Side-chain swaps in a nanobody against a DUF952 protein

The target is a DUF952 domain-containing protein from Algimonas: MSEITPTATTVYKILTPDEWDKVCGEGETRGSPLDRADGFIHFSTPAQLSDTLSKHFTGAGPLVLAEIPLSQLSEQDVRWEAARQGDLFPHLYGILRRDSISQHWPLHADDRGVYVLPETMSQT

The starting nanobody, numbered sequentially along its chain: QVQLVESGGGLVRTGGSLRLSCAASGSISSGFRAKWYRQAPGLQREWIATIYYDGLVKYASSVEGRFTGSRENEETVYLYLNNLEPEDTAVYYCEVTDRLTAEKYWGQGTQVTVSS

Here is the predicted structure of the unmutated complex.
């Protein structure tokens, strides 16, 4: 049995440009339309991002990647829940504040539909 | 256009098992959220399980421990029905929710009949 949450210090949210604009304009978000329907915001760890993009965001066009240090989130609101392949995925049962986002980048798919992650991610 | 196909229903004896399948194709984003419902004649539709796009599964208390949901891939989810009882007889429906738009789609359902 492994300690599954202690190795990640930073989580990521993939947003559409419209969703990003709303976060900036409103100062906070309850997530994408699906996140709001689910009742929690879906995040990814650095190690999970490429797989999440390839499996769930193919054909989505321009995106925004937001970086959130876990220290910016209330520990009681973050749950690590077993999902794809039994791996733990970070879920925020709460509101994501713009102020909690330390960095953000545009993501664009190339001609093959593959997103390239920014080199300046904290990756921890 | 989204095409949604439920399958796997049938007639089974008490204590038996079935695997239901829900497959979506067409203009739906890869990685949908799926919910399974069932409706017996004369009764209200009952939520059974939610399979989230990242693979988390949550269950209604009435089926927890007997039914297991899983995601096969980005287009298909399963619901394994074990230890079936006559009270599980119903039409089983899959609702999918597009990951990007949150638009919902329903299938026509698949009949499960459990005989004593």
């Amino acid at each position: 049995m492994s300690e599954i949450t202690p190795t990640a210090t930073t989580v990521y949210k993939i947003l559409t440009p419209d969703e990003w604009d709303k976060v900036c304009g409103e100062g906070e978000t309850r997530g994408s339309p699906l996140d709001r329907a689910d009742g929690f915001i879906h995040f990814s760890t650095p190690a999970q991002l490429s797989d999440t993009l390839s499996k769930h965001f193919t054909g989505a066009g321009p995106l925004v990647l937001a970086e959130i240090p876990l220290s910016q989130l209330s520990e009681q609101d973050v749950r690590w829940e077993a999902a794809r392949q039994g791996d733990l995925f970070p879920h925020l049962y709460g509101i994501l504040r713009r102020d909690s986002i330390s960095q953000h980048w545009p993501l664009h798919a190339d001609d093959r539909g593959v997103y390239v992650l920014p080199e300046t991610m904290s990756q921890t | 256009q989204v095409q949604l196909v439920e399958s796997g229903g049938g007639l089974v004896r008490t204590g038996g098992s079935l695997r239901l399948s829900c497959a979506a194709s067409g203009s739906i984003s890869s990685g949908f959220r799926a919910k399974w419902y069932r409706q017996a004649p004369g009764l209200q539709r009952e939520w059974i399980a939610t399979i989230y796009y990242d693979g988390l599964v949550k269950y209604a208390s009435s089926v927890e421990g007997r039914f297991t949901g899983s995601r096969e891939n980005e287009e298909t989810v399963y619901l394994y029905l074990n230890n079936l009882e006559p009270e599980d007889t119903a039409v089983y429906y899959c609702e999918v929710t597009d990951r990007l738009t949150a638009e919902k789609y329903w299938g026509q359902g698949t009949q499960v009949t459990v005989s004593s």

Nothing here is measured; every structure and outcome is a computed prediction.

With p.Ser30Ile in CDR1 and p.Leu56Val in CDR2, predicted binding improves over the starting nanobody. Ser30 hydrogen-bonds to the backbone of the target's Lys55, whereas Ile30 lies against its His56, Phe57 and Ala60. The shorter Val56 gives up the target's Phe40, keeps Glu81 and His91, and adds Ala83 and Phe89. Either nonpolar fit could explain the gain. This variant becomes the parent sequence, on which further swaps are made.

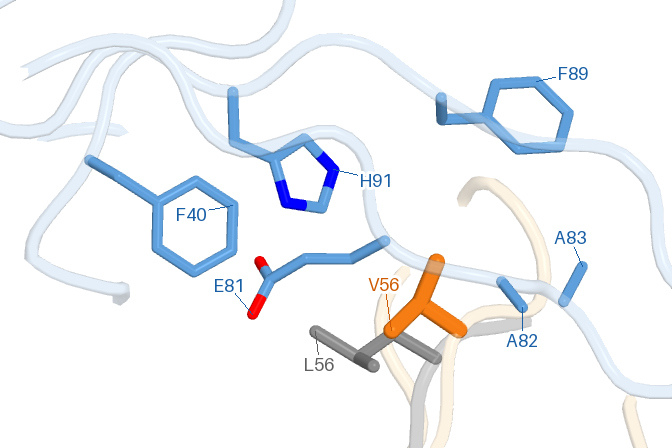
The p.Leu56Val swap, old side chain gray and new orange, with target residues including Phe40, Glu81, Phe89 and His91 in blue. In every panel, a dashed line is a polar contact in that particular model; the text counts only contacts that most of the models share.

For p.Asp54Glu in CDR2, the computed call is better binding. Asp54 hydrogen-bonds to the target's His42 and His91 and rests on Phe89. Glu54 keeps all of this and also presses against both histidines, although the binder's Ile30 slips off the target's Phe57 and Ala60. The extra methylene probably lets the same acidic group sit more snugly. Glu54 joins the parent sequence.

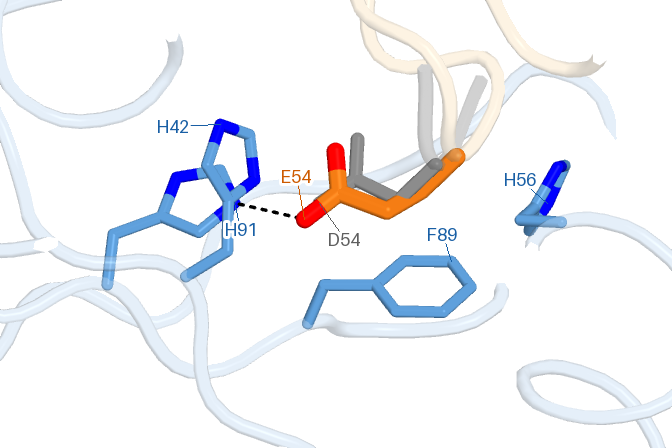
The p.Asp54Glu swap with the target's His42, His56, Phe89 and His91.

Next comes p.Thr97Ala in CDR3, and its predicted consequence for complex formation is a gain. Thr97 leans on the target's Leu34, which Ala97 hardly reaches, but the binder's Ala102 now meets that leucine. A smaller side chain may let the loop settle differently, though the contacts do not clearly explain the result. Ala97 is carried forward.

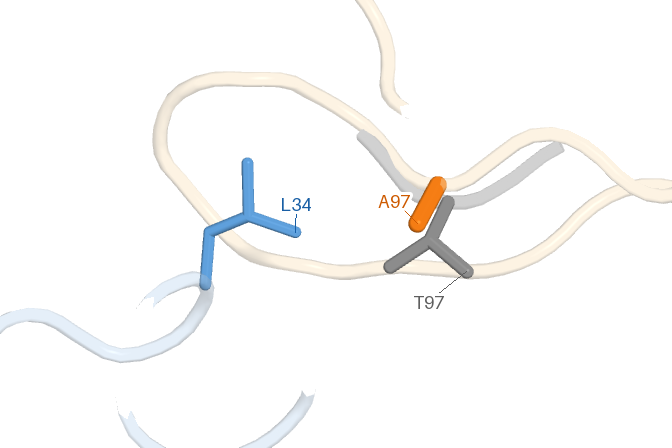
The p.Thr97Ala swap beside the target's Leu34.

If we introduce p.Lys58Ile in CDR2 with p.Leu100Pro and p.Thr101Lys in CDR3, the prediction is much looser binding. The variant cannot be placed reliably on the target, so only the old contacts offer clues. Lys58 forms a salt bridge with the target's Glu81 and a hydrogen bond with Tyr93, neither possible for an isoleucine side chain. Leu100 and Thr101 only graze the target's Pro33, but proline could also distort the loop. The parent sequence stays.

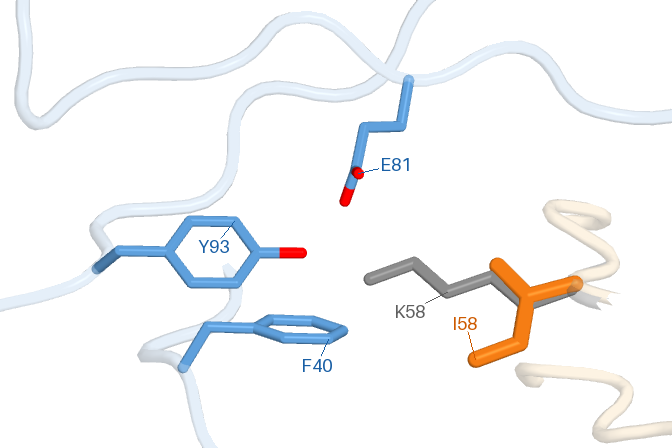
The p.Lys58Ile swap, laid onto the parent's pose, with the target's Phe40, Glu81 and Tyr93.

Applied to the parent sequence, p.Glu54Tyr and p.Arg99His strongly disfavor binding in the prediction, leaving no dependable model of the complex. Tyrosine puts a bulky ring where Glu54 bonds to the target's histidines. In CDR3, histidine has less reach than Arg99, which stretches across the target's Leu34, His56 and Phe57. Either could be responsible, and both are dropped.

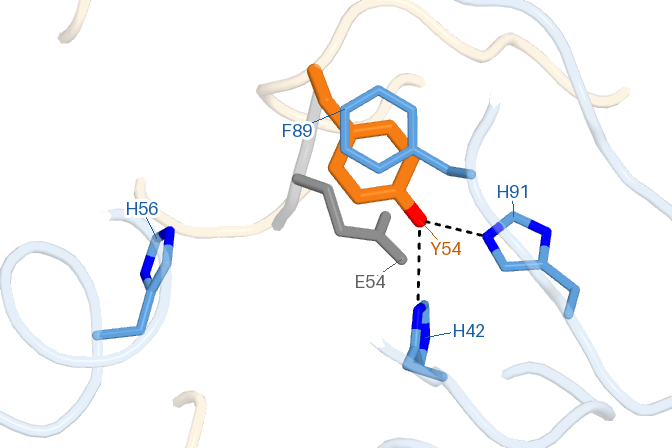
The p.Glu54Tyr swap with the target's His42, His56, Phe89 and His91.

Introduced together, p.Val56Leu and p.Ala102Gly are a large setback for predicted binding. Val56 nestles among the target's Glu81, Ala82, Ala83, Phe89 and His91, while the restored leucine retains only Glu81. Gly102 lacks the methyl group that Ala102 sets against the target's Pro33 and Leu34. The thinner packing at both sites plausibly explains the loss, and neither swap is kept.

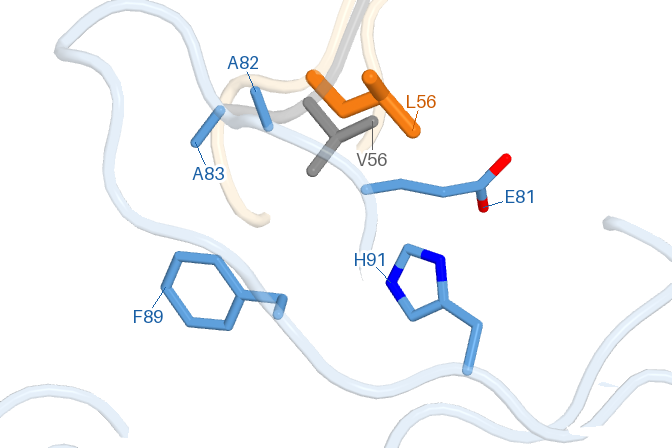
The p.Val56Leu swap with the target's Glu81, Ala82, Ala83, Phe89 and His91.

After p.Ile30Thr, p.Tyr52His and p.Ala97Tyr, modelled binding deteriorates sharply, and the nanobody's position becomes uncertain. In the parent sequence, Ile30 and Ala97 only skim the target, while Tyr52 in CDR2 covers its Asp38, Phe40 and His42. A smaller, more polar ring may cover that patch poorly, or Tyr97 may crowd the target's Leu34. The causes cannot be separated, and the variant is set aside.

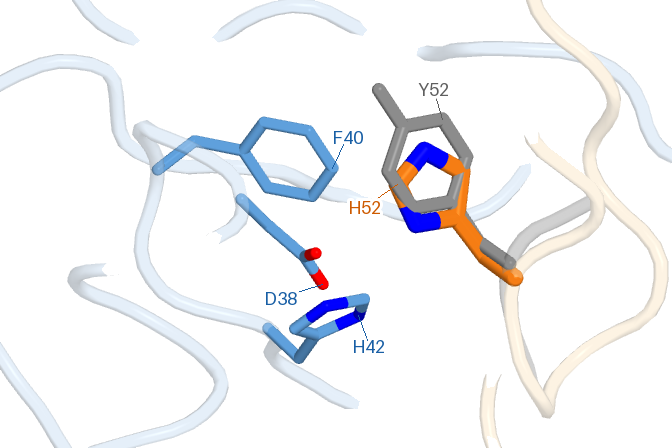
The p.Tyr52His swap with the target's Asp38, Phe40 and His42.

For p.Gly31Ser, p.Glu54Ser and p.Thr101Arg, the computed call is far worse binding, with no trustworthy arrangement of the two proteins. Gly31 in CDR1 and Thr101 merely brush the target's His56 and Pro33, respectively. Serine lacks the charge and reach of Glu54, so losing the bonds to the target's histidines is a likely contributor, though not an isolated one. The parent sequence is unchanged.

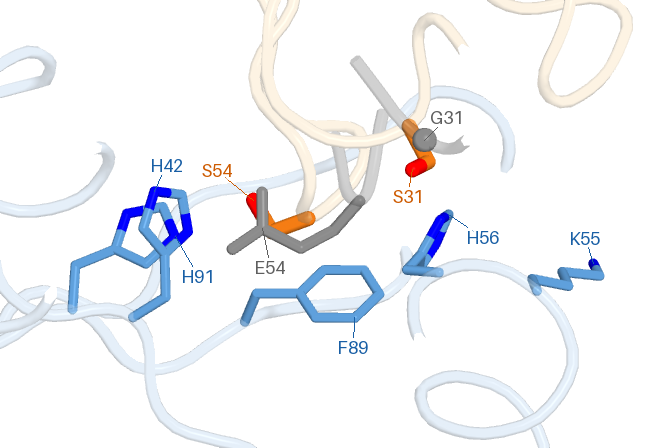
The p.Glu54Ser and p.Gly31Ser swaps, laid onto the parent's pose, with the target's His42, Lys55, His56, Phe89 and His91.

Now take p.Tyr52Phe, p.Arg99Phe and p.Leu100Phe, whose predicted consequence for the complex is a gain. Phe52 covers the target's Asp38, Phe40 and His42 just as tyrosine does, suggesting that the hydroxyl is dispensable. Phe99 lets go of the target's Leu34 but keeps His56 and Phe57. Where Leu100 scarcely meets the target, Phe100 lies against its Phe57 and Ala60. Aromatic rings seem to suit this largely nonpolar patch, but the credit belongs to the swaps as a set. All three enter the parent sequence.

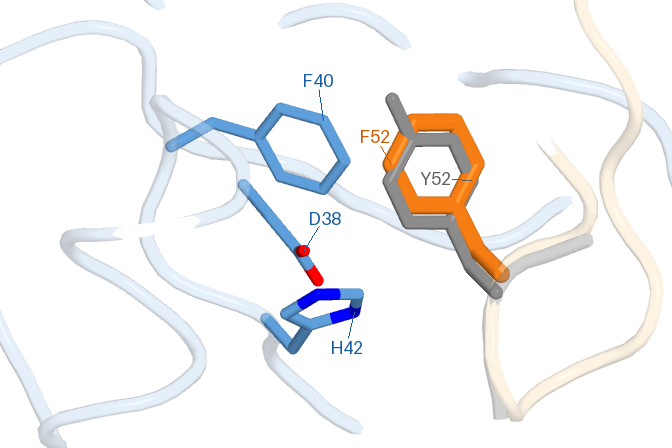
The p.Tyr52Phe swap with the target's Asp38, Phe40 and His42.

If we introduce p.Phe52Met, we see looser binding in the prediction. Methionine touches the same target residues, Asp38, Phe40 and His42, while the binder's Glu54 stops pressing against His42. A flat, rigid ring probably fits here and supports its neighbors better than a flexible chain does. Phe52 stays.

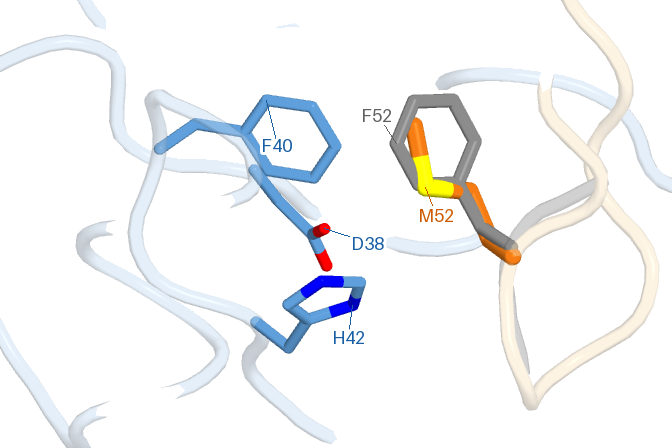
The p.Phe52Met swap with the target's Asp38, Phe40 and His42.

Applied alone, p.Phe99Leu is predicted to disfavor binding heavily, and no convincing complex emerges. Phe99 sits against the target's His56 and Phe57. Leucine is also hydrophobic, so that property is evidently not enough. Since arginine serves here in earlier parents, the position may need a long or broad side chain with a flat end. The swap is discarded.

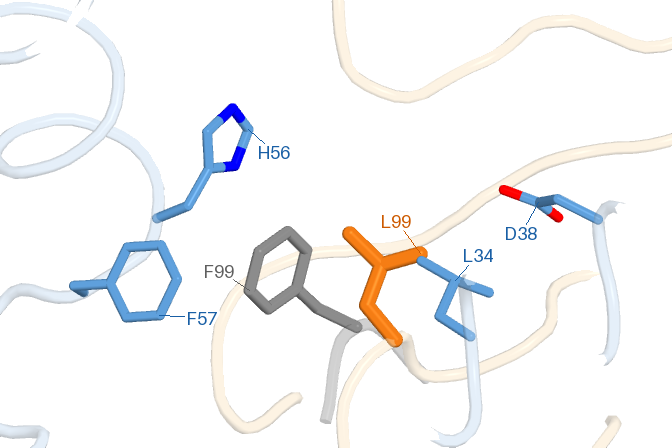
The p.Phe99Leu swap, laid onto the parent's pose, with the target's Leu34, Asp38, His56 and Phe57.

Introduced into the parent sequence, p.Glu54Phe is a major setback for computed binding, and the docking is unreliable. A phenyl ring cannot make the hydrogen bonds that Glu54 forms with the target's His42 and His91, and it may be too bulky. This single swap supports the inference that the site favors an acid, consistent with the tyrosine and serine variants. Glu54 is retained.

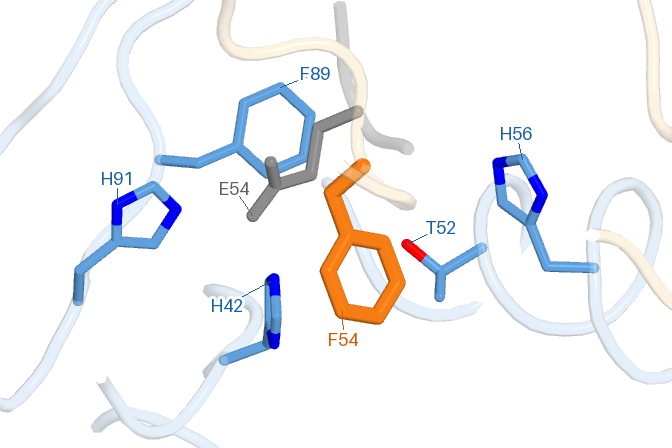
The p.Glu54Phe swap with the target's His42, Thr52, His56, Phe89 and His91.

With p.Val56Asp and p.Phe100His, predicted binding deteriorates greatly. Val56 fits against the target's Glu81, Ala83 and His91, whereas Asp56 loses that packing and brings a negative charge close to Glu81. His100 stays on the target's Phe57 and gains a hydrogen bond to the His56 backbone, but leaves Ala60. Charge repulsion is a plausible cause, although either swap may contribute. Neither is carried forward.

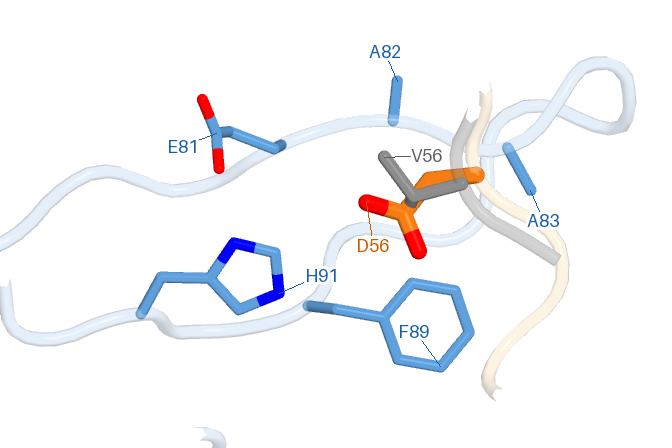
The p.Val56Asp swap with the target's Glu81, Ala82, Ala83, Phe89 and His91.

For p.Phe99Leu combined with p.Phe100Ala, the computed call is much worse binding. Here Leu99 can be placed, keeping the target's His56 and Phe57 and adding Leu34. Ala100 loses the target's Phe57 and Ala60, while the binder's Ile30 moves onto His56 and Phe57. The new contacts apparently cannot replace the rings. Because Leu99 also fares badly alone, the cost of Ala100 is unclear. The parent sequence stands.

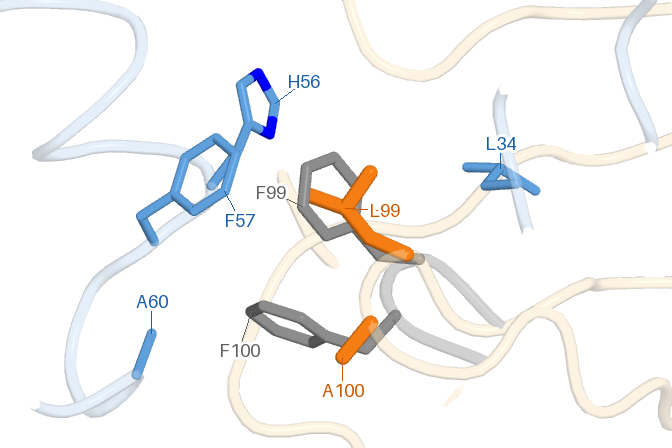
The p.Phe99Leu and p.Phe100Ala swaps with the target's Leu34, His56, Phe57 and Ala60.

Consider p.Tyr53Arg and p.Gly55Arg in CDR2, for which the predicted consequence is a large loss, with no credible binding geometry. Tyr53 rests against the target's Leu34, His42 and His56, and Gly55 lies just beside its Ala83 and Arg84. The arginines may sacrifice ring packing, crowd the loop or repel the target's Arg84. Both are left behind.

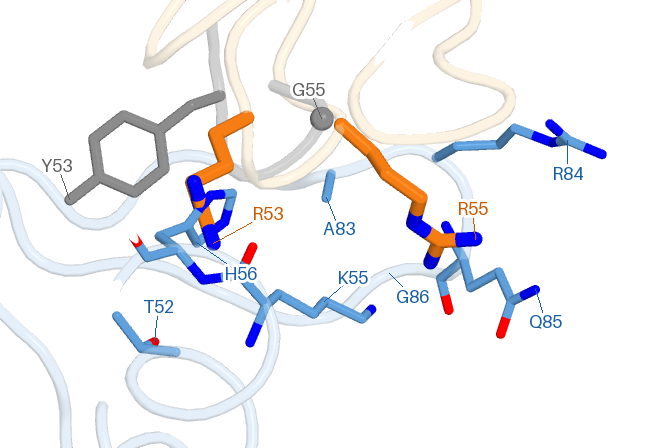
The p.Tyr53Arg and p.Gly55Arg swaps, laid onto the parent's pose, with target residues including Lys55, His56, Ala83 and Arg84.

If we introduce p.Phe52Arg and p.Phe100Trp, the prediction is far looser binding, and the complex cannot be modelled with confidence. Arginine might in principle pair with the target's Asp38, but it removes the ring that also covers Phe40 and His42. Tryptophan may be too large for the spot Phe100 occupies by the target's Phe57 and Ala60. Neither explanation is tested separately, and the parent sequence is kept.

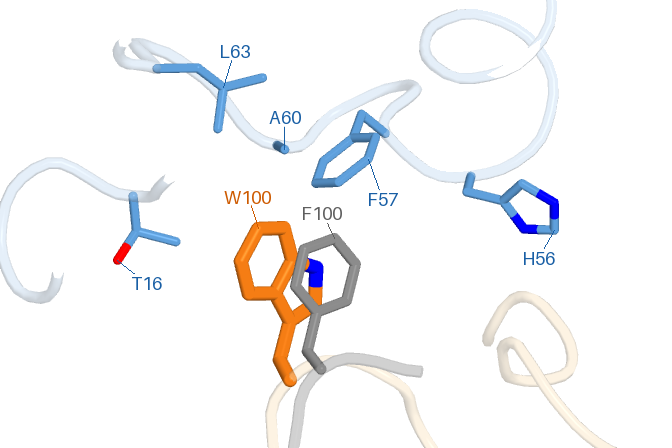
The p.Phe100Trp swap with the target's Thr16, His56, Phe57, Ala60 and Leu63.

The best design overall carries p.Ser30Ile, p.Tyr52Phe, p.Asp54Glu, p.Leu56Val, p.Thr97Ala, p.Arg99Phe and p.Leu100Phe. It is predicted to bind far better than the starting nanobody, and its interface is modelled with confidence.

Its sequence is: QVQLVESGGGLVRTGGSLRLSCAASGSISIGFRAKWYRQAPGLQREWIATIFYEGVVKYASSVEGRFTGSRENEETVYLYLNNLEPEDTAVYYCEVADFFTAEKYWGQGTQVTVSS

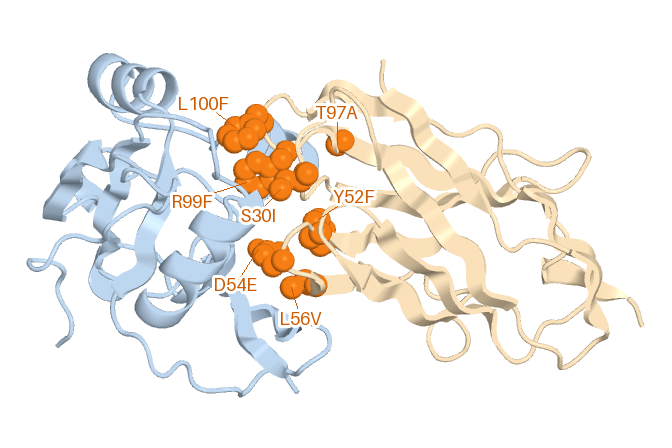
The whole final complex, with the target pale blue, the binder pale orange and side chains that differ from the start as orange spheres.

Against this target, the predictions favor an interface carried by CDR2 and CDR3. Binder position 54 wants an acid, preferably glutamate, to hydrogen-bond with the target's His42 and His91. Position 52 wants an aromatic ring over the target's Asp38, Phe40 and His42, and position 99 does better with phenylalanine than leucine against His56 and Phe57. At position 97, alanine is preferred to threonine. These preferences rest on single swaps.

With less certainty, the predictions favor Tyr53 against the target's Leu34, His42 and His56, a compact Val56 beside its Ala83 and His91, Phe100 on its Phe57 and Ala60, and Ala102 by its Pro33 and Leu34. The best model also retains salt bridges from the binder's Arg33, which is never varied, and Lys58 to the target's Asp38 and Glu81, respectively.

The changes to avoid, as far as the predictions show, are losing the acid at position 54 and trading the rings at 52 and 99 for methionine or leucine. Combined swaps also warn against a negative charge at 56, beside the target's Glu81, and against arginines at 52, 53 and 55.